# Mutational analysis of a nanobody against a DUF5678 domain-containing protein

The target was a DUF5678 domain-containing protein from Adhaeribacter.

Target sequence: MYDIEKDFVFFLENENNLKREYKDQYILIREQKVIEGFDSFFAAYKKGLELFAQDKLCIQHCDPRKKLSWINR

Starting nanobody, numbered sequentially along the chain: QVKLQESGGGLVQPGGSLRLSCASSVPIFPFSVMGWYRQAPGKQRELVAGIDRDGSTDYADSVKGRFTISRDDAKNTVFLQMNSLTTEDTAVYYCNALRRGRGFFLPYWGQGTQVTVSS

This is the structural model for those sequences.
């Protein structure tokens, strides 16, 4: 069974690096890897459903002005 | 339980129009994105149109200018207006919604409605 929590933790632990590499992009994450970065949420949504249609999707916005935390999850 | 129910499909001649509806058993405002996908025989399911909470839309290139997605939060319904239909639009059309969870998005799918464009 896919453990989405590990992918969210992966994003949080690598947040600064990912936001620098994928600045202002939406990243689709699976199995603690970035599958691809996209310029819009719709592009990430489309790819996520193509790859993982029946499962939870880890899509994170690499917004340099916002910082996610366990409280904001 | 979230249930998405499509309606409005059917048989139509080329050049005709149809309006699909997707009724949600729960308020649609919390969904981050709702959309329509279609699957023709022997093809993969493809995005037709999507609409986010802010009203921003996206469309497949093959339907731009002919199809319009809209939402009515008061009716818990998303619509797809399909104009200038061709035989290439024949497919099962599925409603999809993404609900934001803790650190993730959870997809929901309807059962699909058949659209057939034939002379």

The structures and the effects on binding described here were all computed by prediction models; none was measured, and they are best read as reasonable estimates.

## 1. Trial 1: L98A and F105Y

Both mutations fell in CDR3 of the binder: L98A shortened an aliphatic side chain, and F105Y added a hydroxyl to an aromatic ring. The starting design had no reliably modelled placement on the target, so the old contacts of L98 and F105 could not be stated. The affinity annotation for the pair was a predicted improvement over the baseline, and both mutations were carried forward. In the new model, A98 rested on target Y45, while Y105 lay against target F41 and I59 and paired backbone to backbone with L57. An aromatic residue plausibly suited this nonpolar patch, though the two contributions were not separated.

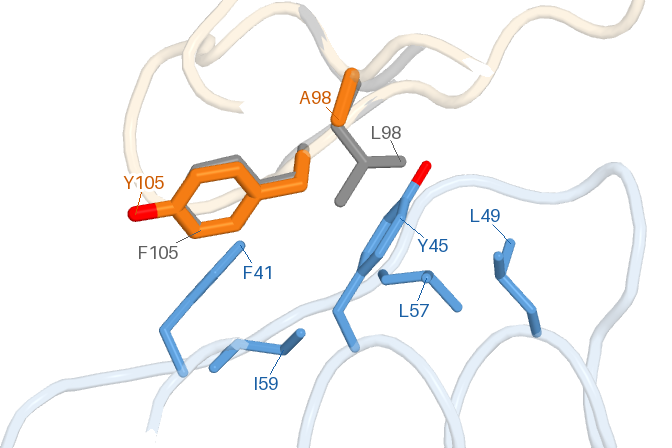
Close-up of L98A and F105Y near target residues F41, Y45, L49, L57 and I59, with old side chains in gray, new ones in orange and target residues in blue. In every panel, a dashed line is a polar contact in that particular model; a bond that most other predictions lack is treated as absent in the text.

## 2. Trial 2: F104V and L106P

These CDR3 mutations flanked Y105. In the baseline, binder F104 covered target I4 and K56, and L106 only grazed K56. F104V with L106P was predicted to make binding far weaker, and the baseline was kept. The model no longer placed the variant reliably, so no new contacts could be read. Valine offers less nonpolar surface than phenylalanine, which may have contributed, but the effect of the proline was not isolated.

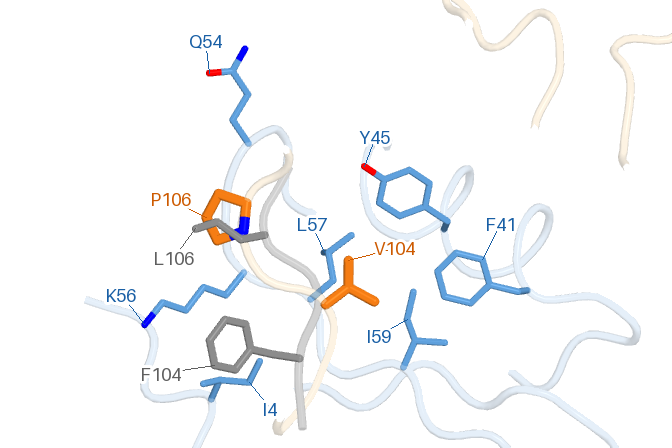
Close-up of F104V and L106P with target residues I4, F41, Y45, Q54, K56, L57 and I59.

## 3. Trial 3: I51L and G103T

I51 in CDR2 made slight contact with target F42, and G103 in CDR3 donated or accepted a hydrogen bond through its backbone with target Q60. With I51L and G103T in place, the binder plausibly bound the target worse, according to the prediction, and the baseline stood. Neither new residue had a dependable modelled position. Threonine is bulkier than glycine and may have disturbed the backbone contact with Q60, but I51L could also have mattered.

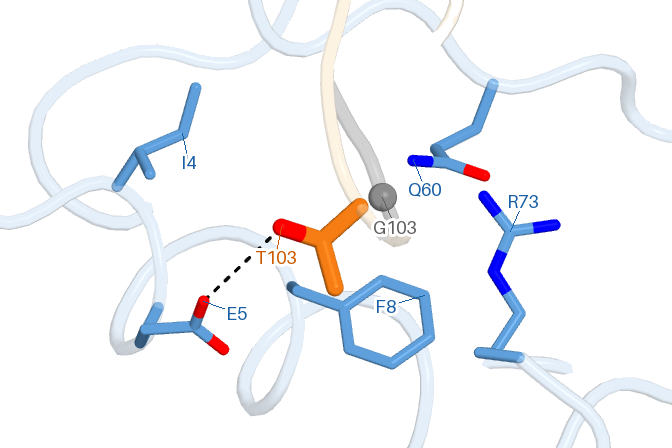
Close-up of G103T with target residues I4, E5, F8, Q60 and R73.

## 4. Trial 4: V33M and R102G

V33 in CDR1 lay against target F41, F42 and Y45. R102 in CDR3 formed a salt bridge with target E5, but also sat against target R73, which carries the same charge. The modelled binding of the V33M and R102G variant outperformed the baseline by a wide margin, and both mutations were carried forward. M33 covered the same three target residues, whereas G102 made only light contact with R73; a hydrogen bond from binder W109 to the backbone of target A53 disappeared. Methionine's larger nonpolar side chain and relief of the like charges may have outweighed the lost salt bridge, but the mutations were not tested apart.

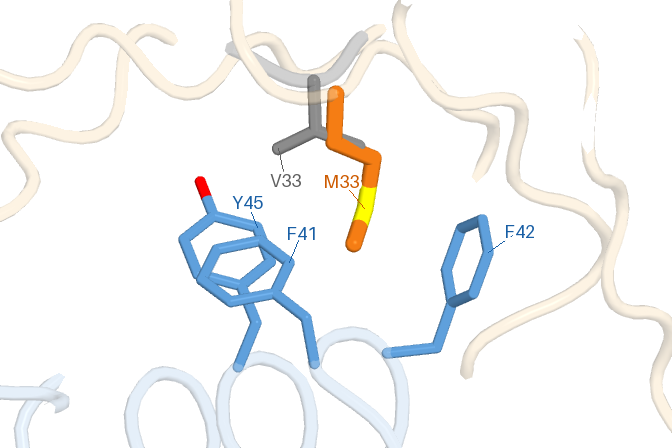
Close-up of V33M with target residues F41, F42 and Y45.

## 5. Trial 5: I51M and G102Y

In the new baseline, binder I51 still brushed target F42, and G102 lightly touched target R73. The sequence containing I51M and G102Y was predicted to bind the target much more loosely, and it was not adopted. M51 kept the slight contact with F42, while Y102 gained a fuller one with R73. The added contact did not explain the decline, and the pairing left its source open.

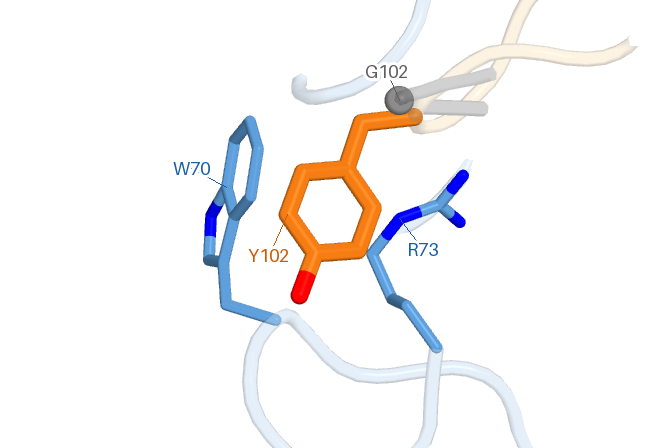
Close-up of G102Y with target residues W70 and R73.

## 6. Trial 6: I51V and Y105W

I51V trimmed the CDR2 side chain near target F42. Y105W replaced the CDR3 tyrosine that lay against target F41 and I59 and paired through its backbone with L57. Judged as a whole, this variant was predicted to bind the target less tightly than the baseline, which was retained. V51 lost steady contact with the target. W105 kept all of the tyrosine's contacts and added a side-chain hydrogen bond to the backbone of I59. The contacts at position 105 therefore did not account for the result.

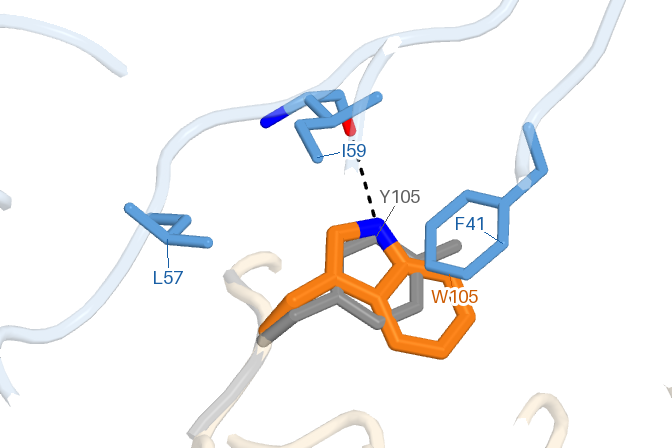
Close-up of Y105W with target residues F41, L57 and I59.

## 7. Trial 7: T57L and D58Y

Both mutations lay in CDR2, where binder T57 touched target F42 lightly and D58 rested more fully against it. The affinity annotation for T57L with D58Y was a large predicted decline from the baseline, so neither was kept. L57 and Y58 contacted F42 much as their predecessors had. D58Y removed a negative charge, but the listed contacts did not show why that should matter.

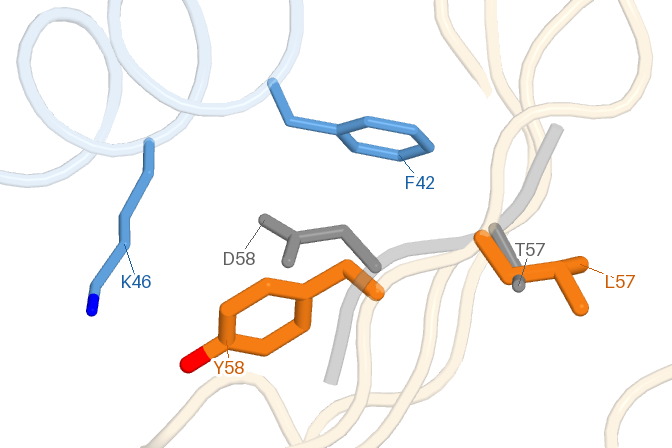
Close-up of T57L and D58Y with target residues F42 and K46.

## 8. Trial 8: M33L and A97P

M33 in CDR1 covered target F41, F42 and Y45, while A97 in CDR3 just reached Y45. M33L with A97P was predicted to make binding far weaker, and the baseline was unchanged. The model gave no trustworthy placement for the variant. Leucine is also nonpolar, so polarity could not explain the loss; proline restricts the backbone and may have disturbed CDR3, although the pair left this unresolved.

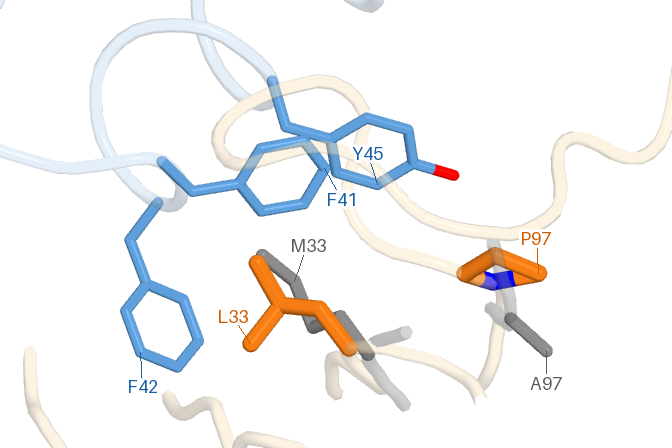
Close-up of M33L and A97P, with the variant laid onto the earlier design's pose, and target residues F41, F42 and Y45.

## 9. Trial 9: D52N

This single mutation in CDR2 exchanged an acid for its uncharged amide. Binder D52 had only a marginal contact with target F42. With D52N in place, the binder plausibly bound the target much worse, by prediction, and the mutation was rejected. N52 had no dependable modelled position. The negative charge appeared to matter, yet D52 showed no polar contact with the target that would explain how.

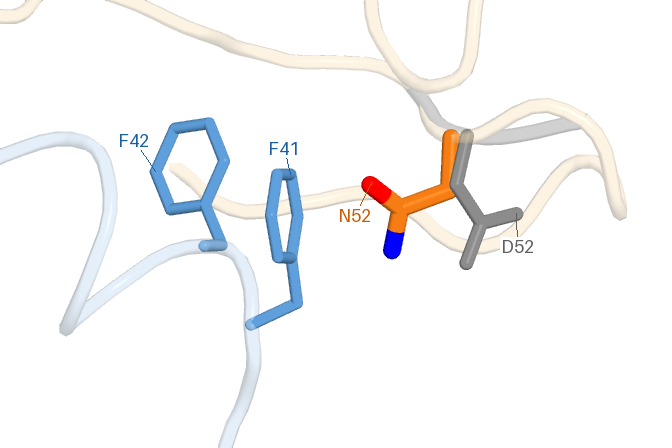
Close-up of D52N with target residues F41 and F42.

## 10. Trial 10: D52F and S56M

Here binder D52 and S56, both in CDR2 and both lightly touching target F42, were replaced by larger nonpolar residues. The modelled binding of the D52F and S56M variant fell far short of the baseline, which was retained. F52 gained broad contact with target F41, F42 and R73, and binder L47 also came against F42. M56 had no steady contact, and binder P107 lost its contact with target D55. Greater coverage around F42 evidently did not ensure better predicted binding.

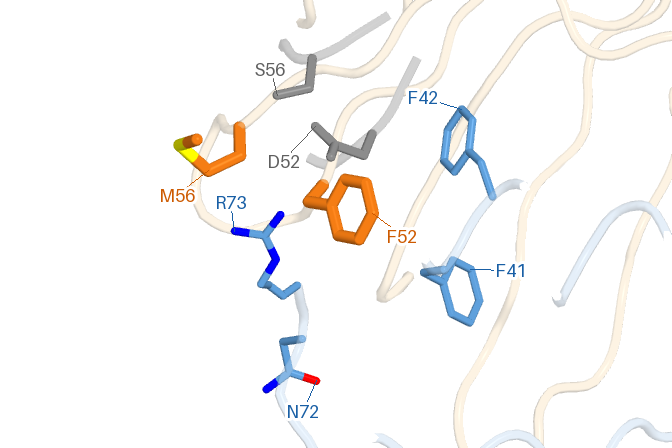
Close-up of D52F and S56M with target residues F41, F42, N72 and R73.

## 11. Trial 11: G102Q and F104G

In CDR3, binder G102 lightly touched target R73, and F104 covered I4 and K56. The sequence containing G102Q and F104G was predicted to bind the target more loosely, and it was set aside. Q102 made fuller contact with R73, but G104 only skimmed I4, L57 and C58. Losing the large aromatic side chain at 104 was a plausible cause, though not an isolated one.

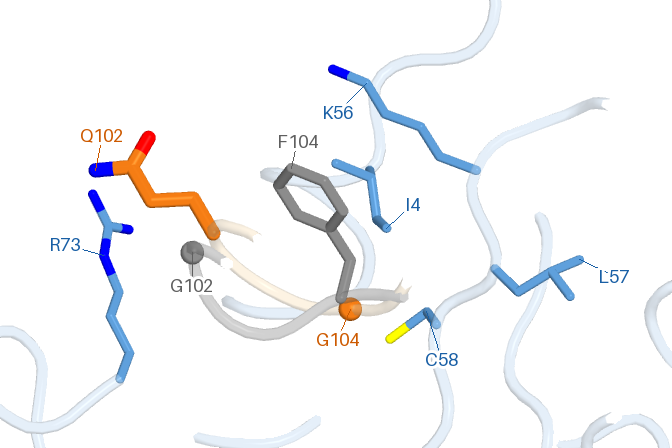
Close-up of G102Q and F104G with target residues I4, K56, L57, C58 and R73.

## 12. Trial 12: G50T and L106N

G50 in CDR2 had slight contact with target F42, and L106 in CDR3 had slight contact with K56. Taken together, G50T and L106N were predicted to leave the binder far less tightly bound than the baseline, which was kept. The modelled pose changed: T50 lay against F41, and N106 had no steady contact. Side-chain bulk at position 50 may have been unwelcome, but L106N prevented a clear assignment.

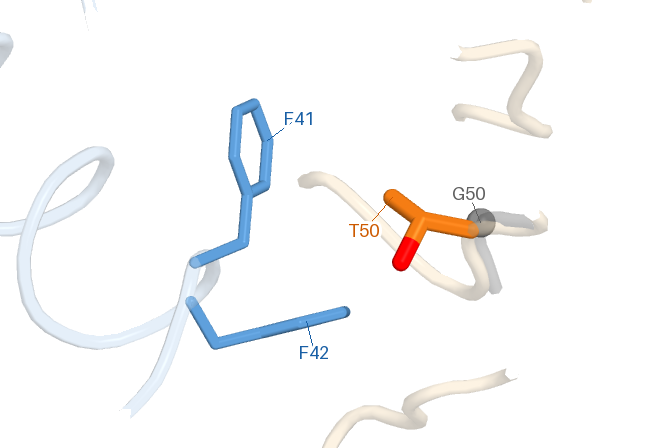
Close-up of G50T, with the old binder laid onto the new pose, and target residues F41 and F42.

## 13. Trial 13: G50D and Y105H

G50D put an acidic side chain beside target F42. Y105H replaced the CDR3 tyrosine that contacted F41 and I59 and paired with the L57 backbone. The affinity annotation for this pair was a large predicted decline from the baseline, and neither mutation was adopted. No reliable placement was modelled for D50 or H105. Histidine is more polar than tyrosine and may have suited the nonpolar patch less well, but G50D was an equally open explanation.

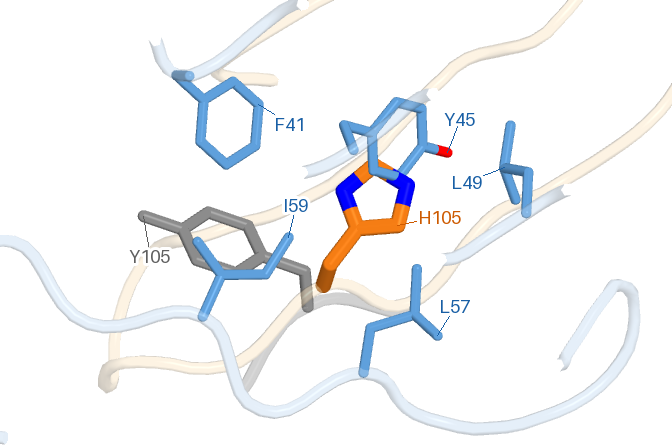
Close-up of Y105H, with the variant laid onto the earlier design's pose, and target residues F41, Y45, L49, L57 and I59.

## 14. Trial 14: D52N and D58Y

Both CDR2 acids were replaced: D52, which grazed target F42, and D58, which rested against it. D52N with D58Y was predicted to make binding far weaker, and the baseline stood. N52 lost steady contact, whereas Y58 remained against F42 and binder L47 joined it there. The loss of two negative charges was a possible factor, but the contacts did not establish it.

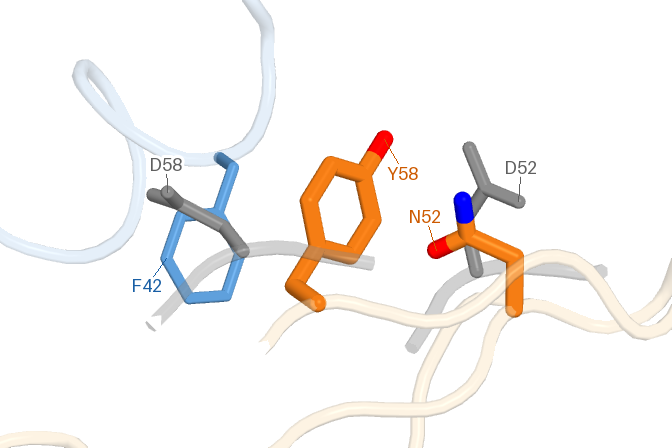
Close-up of D52N and D58Y with target residue F42.

## 15. Trial 15: S56Y and R100T

S56 in CDR2 touched target F42 slightly, and R100 in CDR3 ran close to target I59, Q60 and R73. With S56Y and R100T in place, the binder plausibly bound the target much worse, as predicted, and the variant was dropped. Neither new side chain could be placed dependably. Threonine is shorter than arginine and lacks its charge, so lost reach at position 100 may have contributed alongside S56Y.

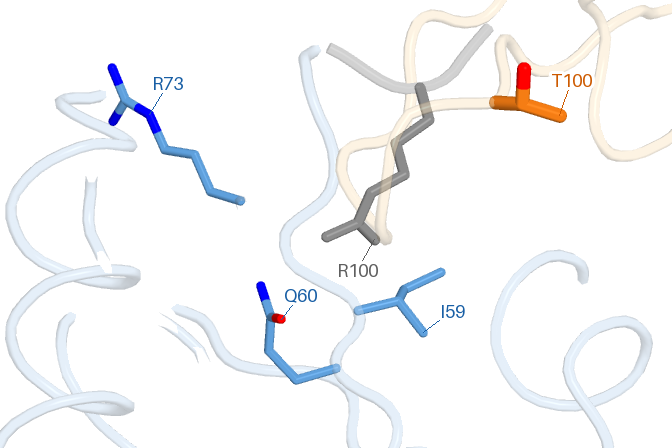
Close-up of R100T, with the variant laid onto the earlier design's pose, and target residues I59, Q60 and R73.

## 16. Trial 16: L106T

This single CDR3 mutation replaced a nonpolar leucine, which brushed target K56, with a smaller, polar threonine. The modelled binding of the L106T variant outperformed the baseline, and the mutation was carried forward. T106 kept the same slight contact with K56, so the contacts did not explain the gain.

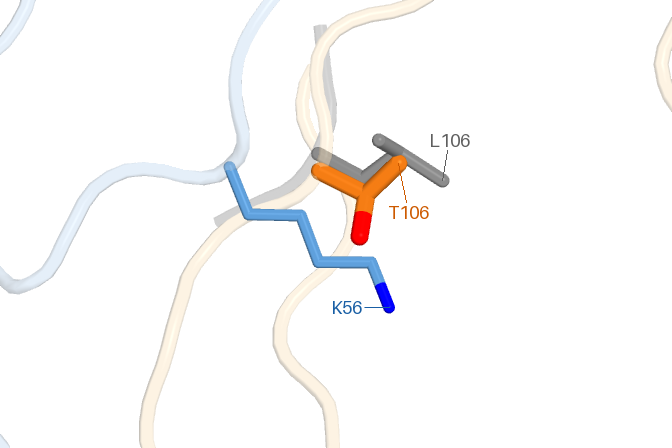
Close-up of L106T with target residue K56.

## 17. Trial 17: D58E and A98H

D58E lengthened the CDR2 acid against target F42, and A98H enlarged the small CDR3 residue against Y45. The sequence containing both was predicted to bind the target much more loosely, and the baseline was retained. E58 kept F42 and gained a hydrogen bond to target S40; H98 reached both F41 and Y45. The pose shifted, however, and M33 lost Y45, Y37 lost L49 and L47 lost K46, while Y37 and W109 moved against Y45 and W109 bonded to D55. Histidine's bulk may have forced the shift, though D58E was not excluded.

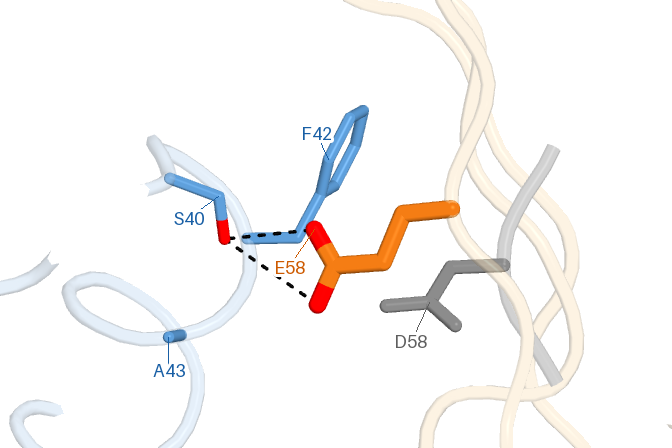
Close-up of D58E with target residues S40, F42 and A43.

## 18. Trial 18: R100Y and P107R

In the baseline, binder R100 hydrogen-bonded to target Q60 and to the backbone of R73, while P107 lay against L49 and D55. Taken as a pair, R100Y and P107R were predicted to bind the target far less tightly than the baseline, which remained in place. The model found no reliable position for either. Loss of the arginine's polar contacts was a plausible contributor, but P107R was not tested separately.

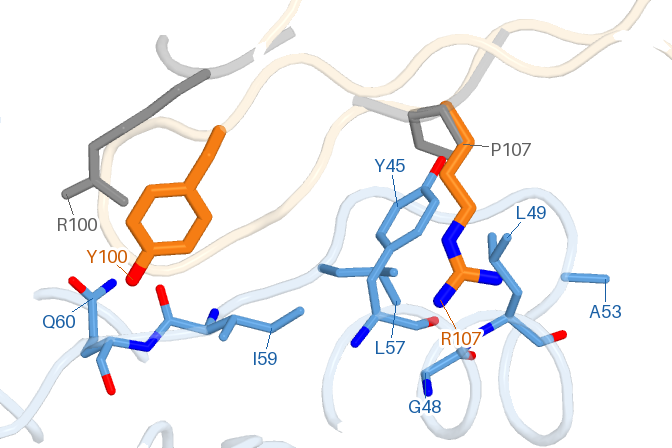
Close-up of R100Y and P107R, with the variant laid onto the earlier design's pose, and target residues Y45, G48, L49, A53, L57, I59 and Q60.

## 19. Trial 19: Y105R

This single mutation replaced the CDR3 tyrosine that lay against target F41 and I59 and paired with the L57 backbone. The affinity annotation for Y105R was a large predicted decline from the baseline, and the mutation was rejected. R105 had no dependable placement. A charged, non-aromatic side chain was probably a poor match for the nonpolar surface of F41 and I59.

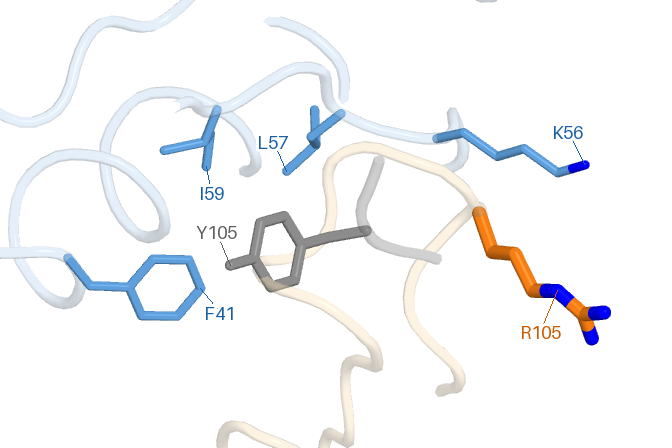
Close-up of Y105R, with the variant laid onto the earlier design's pose, and target residues F41, K56, L57 and I59.

## 20. The best design

The best design was the baseline set in Trial 16, carrying V33M, L98A, R102G, F105Y and L106T. It was predicted to bind far better than the starting nanobody, with a confidently modelled interface.

Final sequence: QVKLQESGGGLVQPGGSLRLSCASSVPIFPFSMMGWYRQAPGKQRELVAGIDRDGSTDYADSVKGRFTISRDDAKNTVFLQMNSLTTEDTAVYYCNAARRGGGFYTPYWGQGTQVTVSS

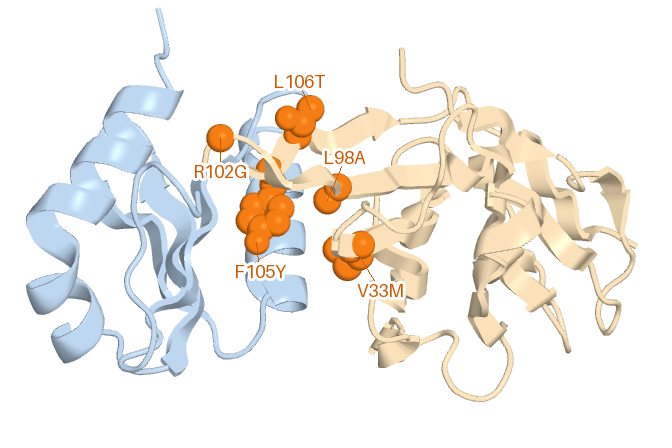
The whole final complex, with the target in pale blue, the binder in pale orange and the side chains that differ from the start as orange spheres.

## 21. What this target wants from a binder

The predictions favored a nonpolar and aromatic core facing target F41, F42, Y45 and I59. M33 and Y105 supplied much of it, with A98 as a small neighbor against Y45. Tyrosine was the best-supported choice at 105: arginine alone was strongly disfavored, while tryptophan and histidine failed only in company. F104 covered I4 and K56, and both variants with smaller residues there fared worse, again alongside other mutations.

Around this core, the predictions favored keeping R100 for its hydrogen bonds to Q60 and the R73 backbone, and glycine at 102 and 103, whose backbones bonded to R73 and Q60. Threonine at 106 was supported by a single mutation, although its contacts did not show why.

In CDR2, D52 should be kept, since D52N alone was strongly disfavored. Keeping D58 and G50 was also favored, but only from paired mutations. More contact was not a sufficient goal: several variants gained contacts with F41, F42 or R73 and were still predicted to bind less well.